The target is a DUF1934 domain-containing protein from Clostridium, possibly just one domain of it: MLKEVLITVKSTQDNDEKNSIEVISVGKFAKMEGLYRVVYEETEISGMEGTTTHFKIYPDEKRMILLRMGSTDARMEFENRKKHVCLYDTPYGVLEIAITTNDLKIDINDDGGKIRIDYEMSVSGQKPIRTILSIDIRPQ

The starting design is a 66-residue minibinder: MIRKVKVKDPDGKEWEVEFESDTSSPPYSRQVVKKGKYLFVFLQQGRALRLLNFDVETKEVTELDL

The site spans several target strands, their loops and a short helix. The binder's third to fifth strands initially face hydrophobic target residues such as Tyr88, Leu95 and Val123, while its loops reach the helix at Glu44 to Ser46. Every structure and outcome here is a computed prediction, with no assay behind it.

Problem: What does L51T do in the binder's fifth strand?

Solution: It scores below the start. Leu51 rests against the target's Tyr88 and Leu95, and the shorter, more polar threonine probably covers them poorly. The variant cannot be placed reliably.

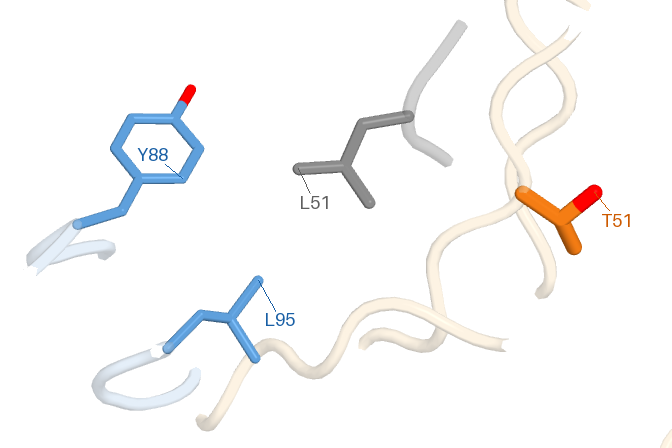
L51T is overlaid on the earlier pose near Tyr88 and Leu95, with the old side chain gray, the new one orange and target residues blue. Here and below, any dashes link polar atoms that lie close in one sampled model; the text goes by what most predictions agree on, which may be fewer bonds.

Problem: How does Y38L+L64I fare?

Solution: The calculation disfavors it. Both original residues touch the target's Tyr92, and Leu64 also meets Tyr88 and Thr90. The replacements stay hydrophobic, so shape may matter, but an uncertain pose leaves neither change singled out.

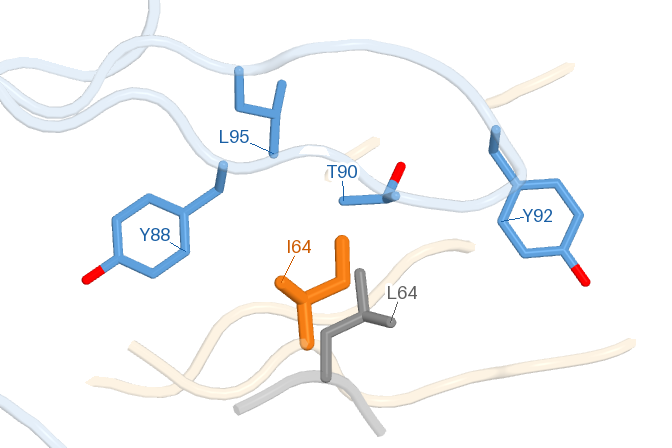
L64I is shown with target Tyr88, Thr90, Tyr92 and Leu95.

Problem: What comes of R47G+E63Q?

Solution: It is predicted to be advantageous, and both changes enter the running best. Losing Arg47 sacrifices a salt bridge to target Glu42 but removes a positive charge near target Arg68. The binder shifts, leaving Gly47 grazing the target around Asn19. Gln63's backbone hydrogen-bonds to target Ser71, and binder Arg30 pairs with target Asp14. The reseating may explain the gain, though neither change is tested alone.

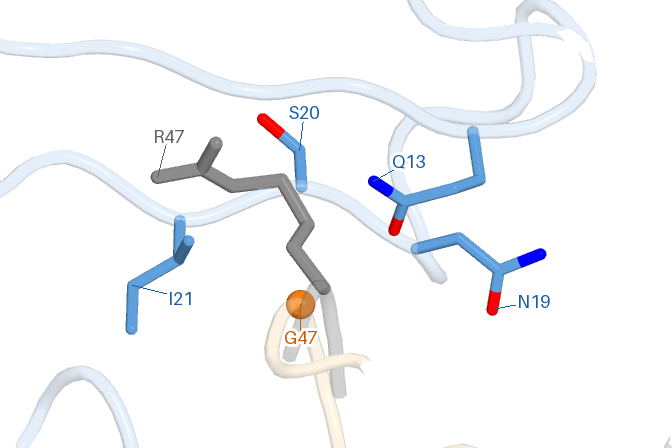
R47G appears near target Gln13, Asn19 and Ile21, with the old binder laid onto the new pose.

Problem: Where does Q31N+F40H rank?

Solution: Far below the running best, and with no dependable pose. Gln31 hydrogen-bonds to the backbone of target Lys127, while Phe40 lies across target Thr90, Tyr92, Gly93 and Leu95. Asparagine shortens the reach, and histidine brings polarity to a largely nonpolar surface. Either could contribute.

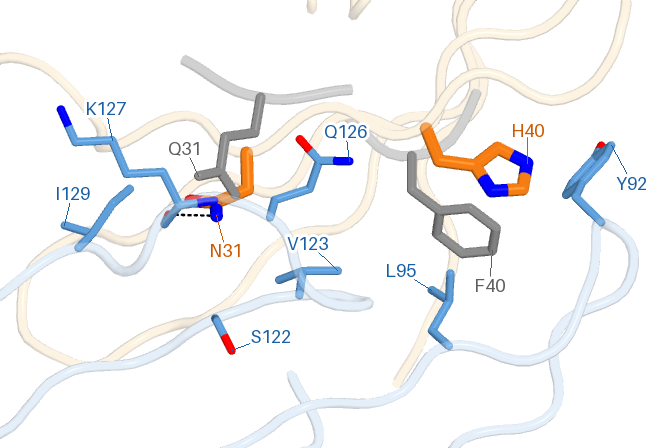
Q31N+F40H is shown with target Tyr92, Leu95, Lys127 and Ile129.

Problem: What is the effect of T23H+V33H?

Solution: The pair is predicted to be tolerated, without displacing the running best. Binder position 23 only brushes target Glu44 either way. Val33's packing against target Leu95 and Ser124 becomes a light touch with histidine, at no evident net cost.

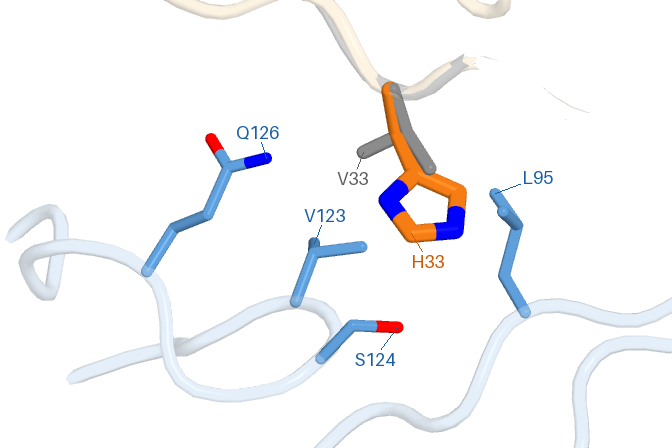
V33H is shown beside target Leu95, Val123, Ser124 and Gln126.

Problem: How does the calculation treat Y28R+R50H?

Solution: It strongly disfavors the variant and settles on no trustworthy pose. Tyr28 hydrogen-bonds to target Asn19, and Arg50 forms a salt bridge with target Glu44. A mostly neutral histidine would struggle to keep that bridge, though the two changes cannot be separated.

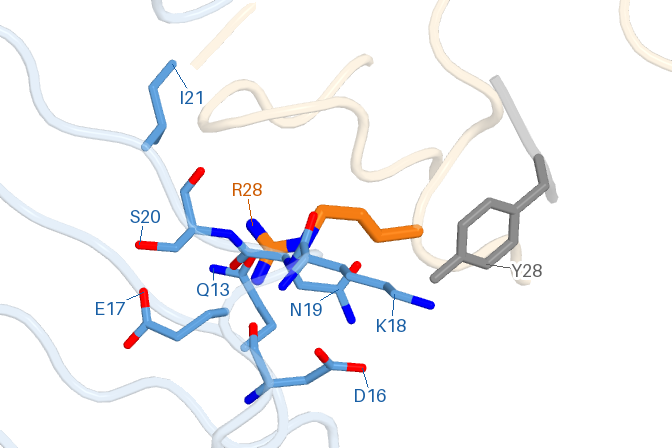
Y28R is overlaid on the earlier pose near target Lys18, Asn19 and Ser20.

Problem: What about D65P, next to the binder's C-terminus?

Solution: It scores far above the running best and is carried forward. Asp65's hydrogen bonds to target Thr51 and Ser71 disappear, but the backbone bond to target Tyr88 survives. Binder Gln31 and Val33 gain packing on target Val123. Proline may hold the tail in a useful shape, and shedding a charge could make it easier to bury.

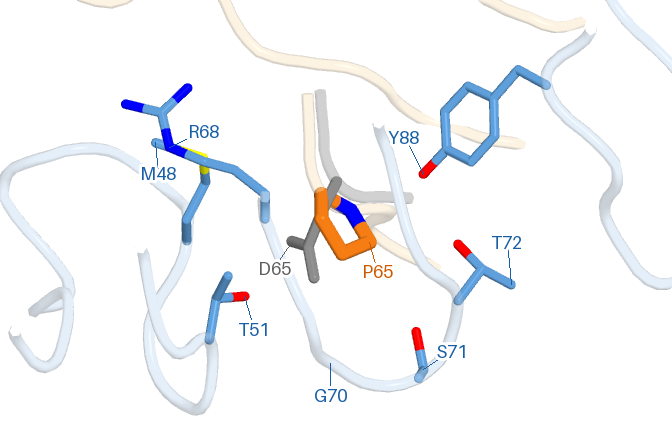
D65P is shown with target Thr51, Ser71 and Tyr88.

Problem: What happens with Y38F+F40D?

Solution: This is predicted to be very damaging, and the pose becomes unreliable. Tyr38, which leans on target Tyr92, loses only a hydroxyl. Phe40 trades its ring for a small charged group facing target Leu95, the likelier culprit on chemical grounds.

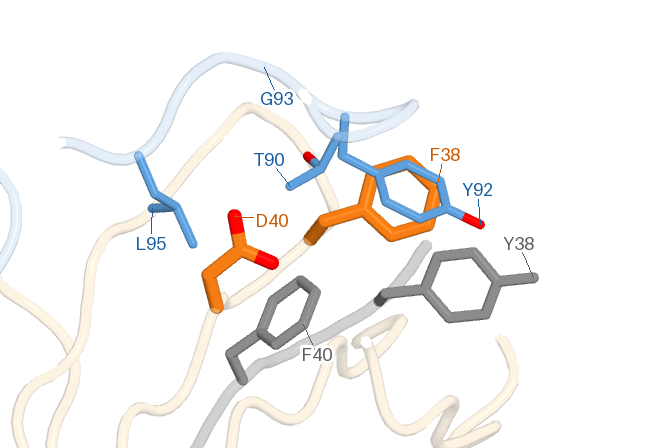
Y38F+F40D is shown with target Thr90, Tyr92, Gly93 and Leu95.

Problem: How does R50T+P65Q compare?

Solution: It falls far below the running best. Arg50 by now only skims the target helix, and threonine makes no lasting contact. Gln65 keeps the backbone bond to target Tyr88. These small differences hardly explain the drop, though losing proline's rigidity may contribute.

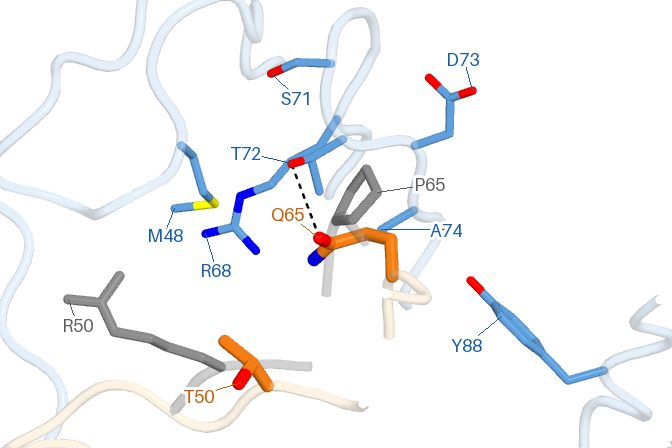
R50T+P65Q is shown near target Met48, Arg68, Ser71 and Tyr88.

Problem: What does Y28L do in the third strand?

Solution: The calculation disfavors it. Tyr28's faint contact with target Asn19 goes, as does binder Val33's packing on target Val123. Binder Gly47 gains backbone bonds to target Ser11 and Gln13, so the contacts give no clear reason.

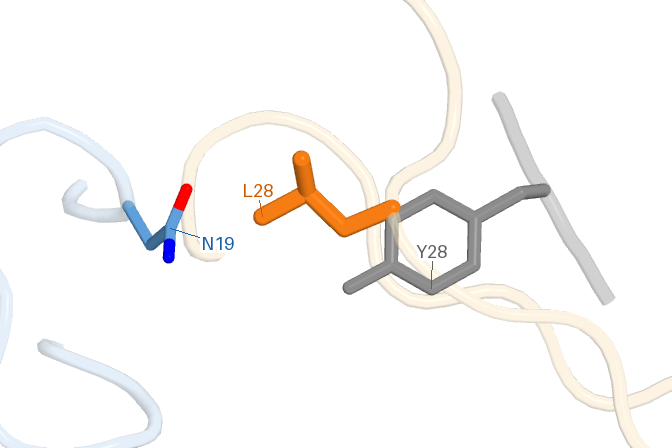
Y28L appears near target Asn19, with the old binder laid onto the new pose.

Problem: What follows from F42L+A48L?

Solution: The calculation favors it, and both leucines join the running best. Binder position 42 leaves target Leu95, Met121 and Val123 for Ile129. Where Ala48 hardly reached target Ile21, Leu48 packs against it and Ser46. Binder Gly47 also gains a backbone bond to target Gln13. Redistributing hydrophobic bulk plausibly improves the fit, with the credit shared.

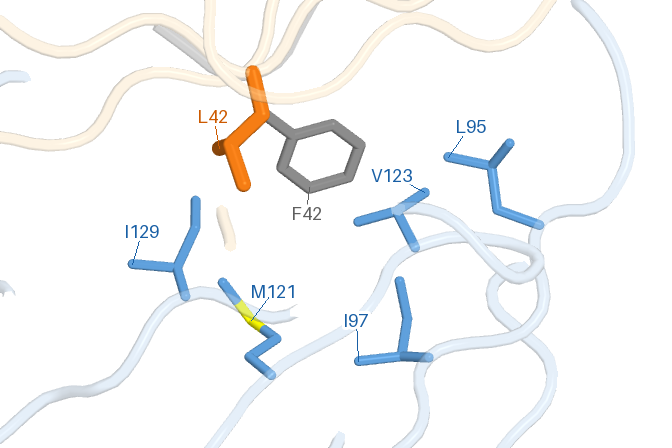
F42L is shown with target Leu95, Met121, Val123 and Ile129.

Problem: What does Q31N do alone?

Solution: It is predicted to be tolerated, and the running best keeps glutamine. Gln31 hydrogen-bonds to the backbone of target Met121, Val123 and Lys127, while Asn31 merely rests against Gln126. Those bonds seem dispensable, which points toward F40H in the earlier pair, although the surrounding design has since changed.

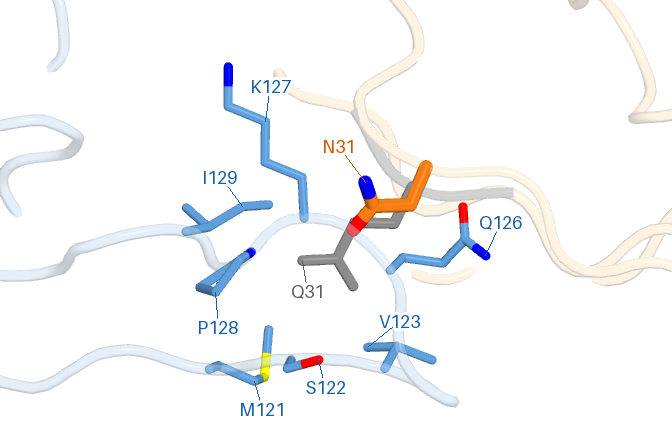
Q31N is shown with target Met121, Val123, Gln126 and Lys127.

Problem: How does L49Y+R50Y turn out?

Solution: It scores far below the running best. Leu49 sits against target Gln13 and Ile129, whereas Tyr49 reaches Met121 and Thr131. Tyr50 rests on target Met48, replacing arginine's bond to the backbone of target Gly47. Binder Gln31 also loses contacts, suggesting that the bulky rings disturb the fit.

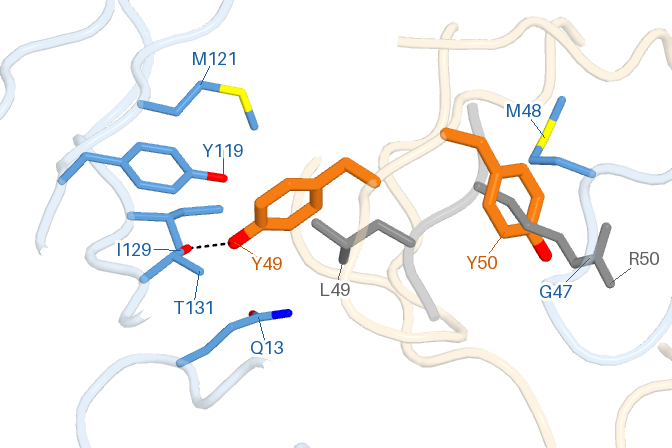
L49Y+R50Y appears near target Met48, Met121 and Thr131, with the old binder laid onto the new pose.

Problem: What is the result of F40E+L64F?

Solution: The pair is predicted to be damaging. Glu40 gives up packing on target Tyr92, Gly93 and Leu95 for a hydrogen bond to Ser124. Binder position 64 moves from target Thr90 to Tyr88 and Leu95. Any benefit from that new ring apparently fails to offset the losses.

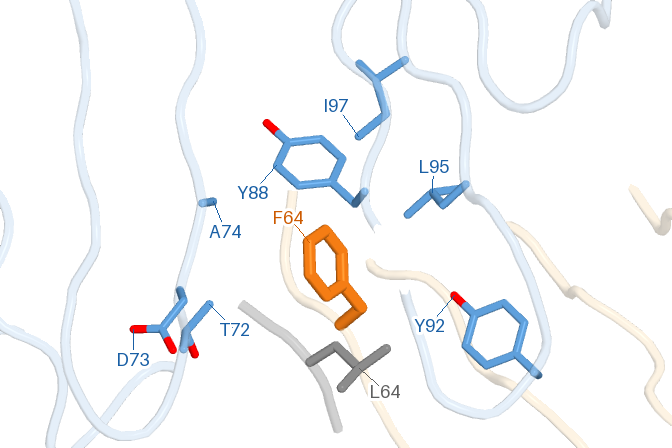
L64F is shown with target Tyr88, Tyr92 and Leu95.

Problem: And F40Q by itself?

Solution: It scores below the running best. Like glutamate, glutamine bonds to target Ser124 and abandons the Tyr92 and Leu95 patch. Since it is neutral, lost packing looks costly even without an added charge.

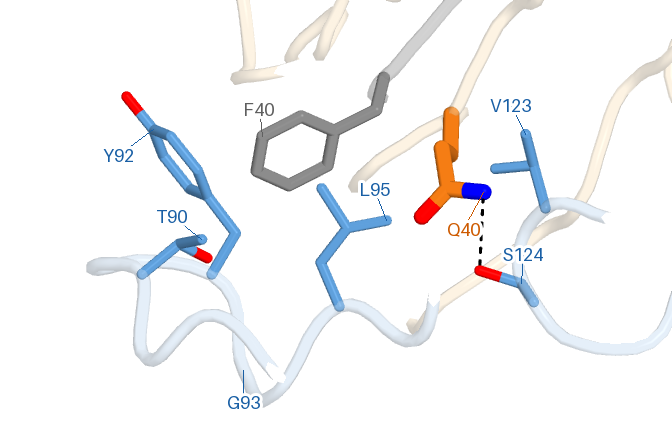
F40Q is shown with target Tyr92, Leu95 and Ser124.

Problem: What does F40Y do at the same position?

Solution: The calculation disfavors it. Tyr40 keeps packing on target Tyr92 and Leu95 and adds hydrogen bonds to Thr90 and the nearby backbone, while binder Gly47 loses its bond to target Gln13. The hydroxyl may be costly to bury or may nudge the binder. An aromatic ring alone seems insufficient.

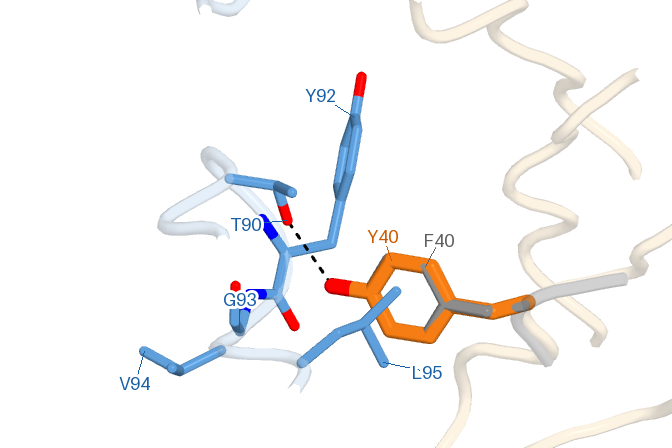
F40Y is shown with target Thr90, Tyr92, Gly93 and Leu95.

Problem: Where does V32R+Y38F land?

Solution: It is predicted to be very damaging, and the binder adopts a different pose. Val32 only grazes target Gln126, but Arg32 meets target Tyr88 and Thr90. Phe38 lacks tyrosine's steady contact with target Tyr92. Both variants containing Y38F score far lower, but neither isolates it.

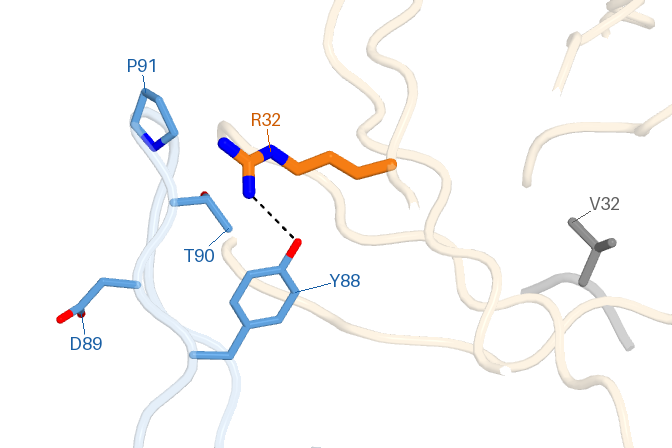
V32R appears near target Tyr88 and Thr90, with the old binder laid onto the new pose.

The overall best carries F42L+R47G+A48L+E63Q+D65P. It scores far above the start, with a confidently predicted interface.

Its sequence is: MIRKVKVKDPDGKEWEVEFESDTSSPPYSRQVVKKGKYLFVLLQQGGLLRLLNFDVETKEVTQLPL

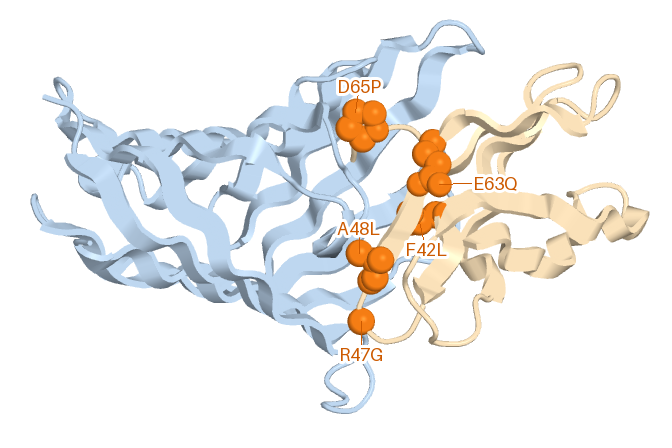
The final complex shows the target in pale blue, the binder in pale orange and the changed side chains as orange spheres.

The predictions favor a binder that covers the target's Tyr88, Tyr92 and Leu95 with well-fitted hydrophobic side chains. Binder position 40 prefers phenylalanine to every alternative tried, and position 51 prefers leucine to threonine. Tyr38 and Leu64 flank this patch and look worth keeping, though they are only ever changed in pairs.

Toward target Ile21 and Ile129, the favored arrangement is binder leucines at 42, 48 and 49, with Gly47's backbone bonded to target Gln13. In the tail, Pro65 gives the clearest single gain. Binder Tyr28 is preferred to leucine, and every pair that replaces Arg50 scores far lower, while positions 23, 31 and 33 accept the changes tried.

The calculation argues against polar or charged groups at binder position 40, paired tyrosines at 49 and 50, and trading hydrophobic packing for a new hydrogen bond.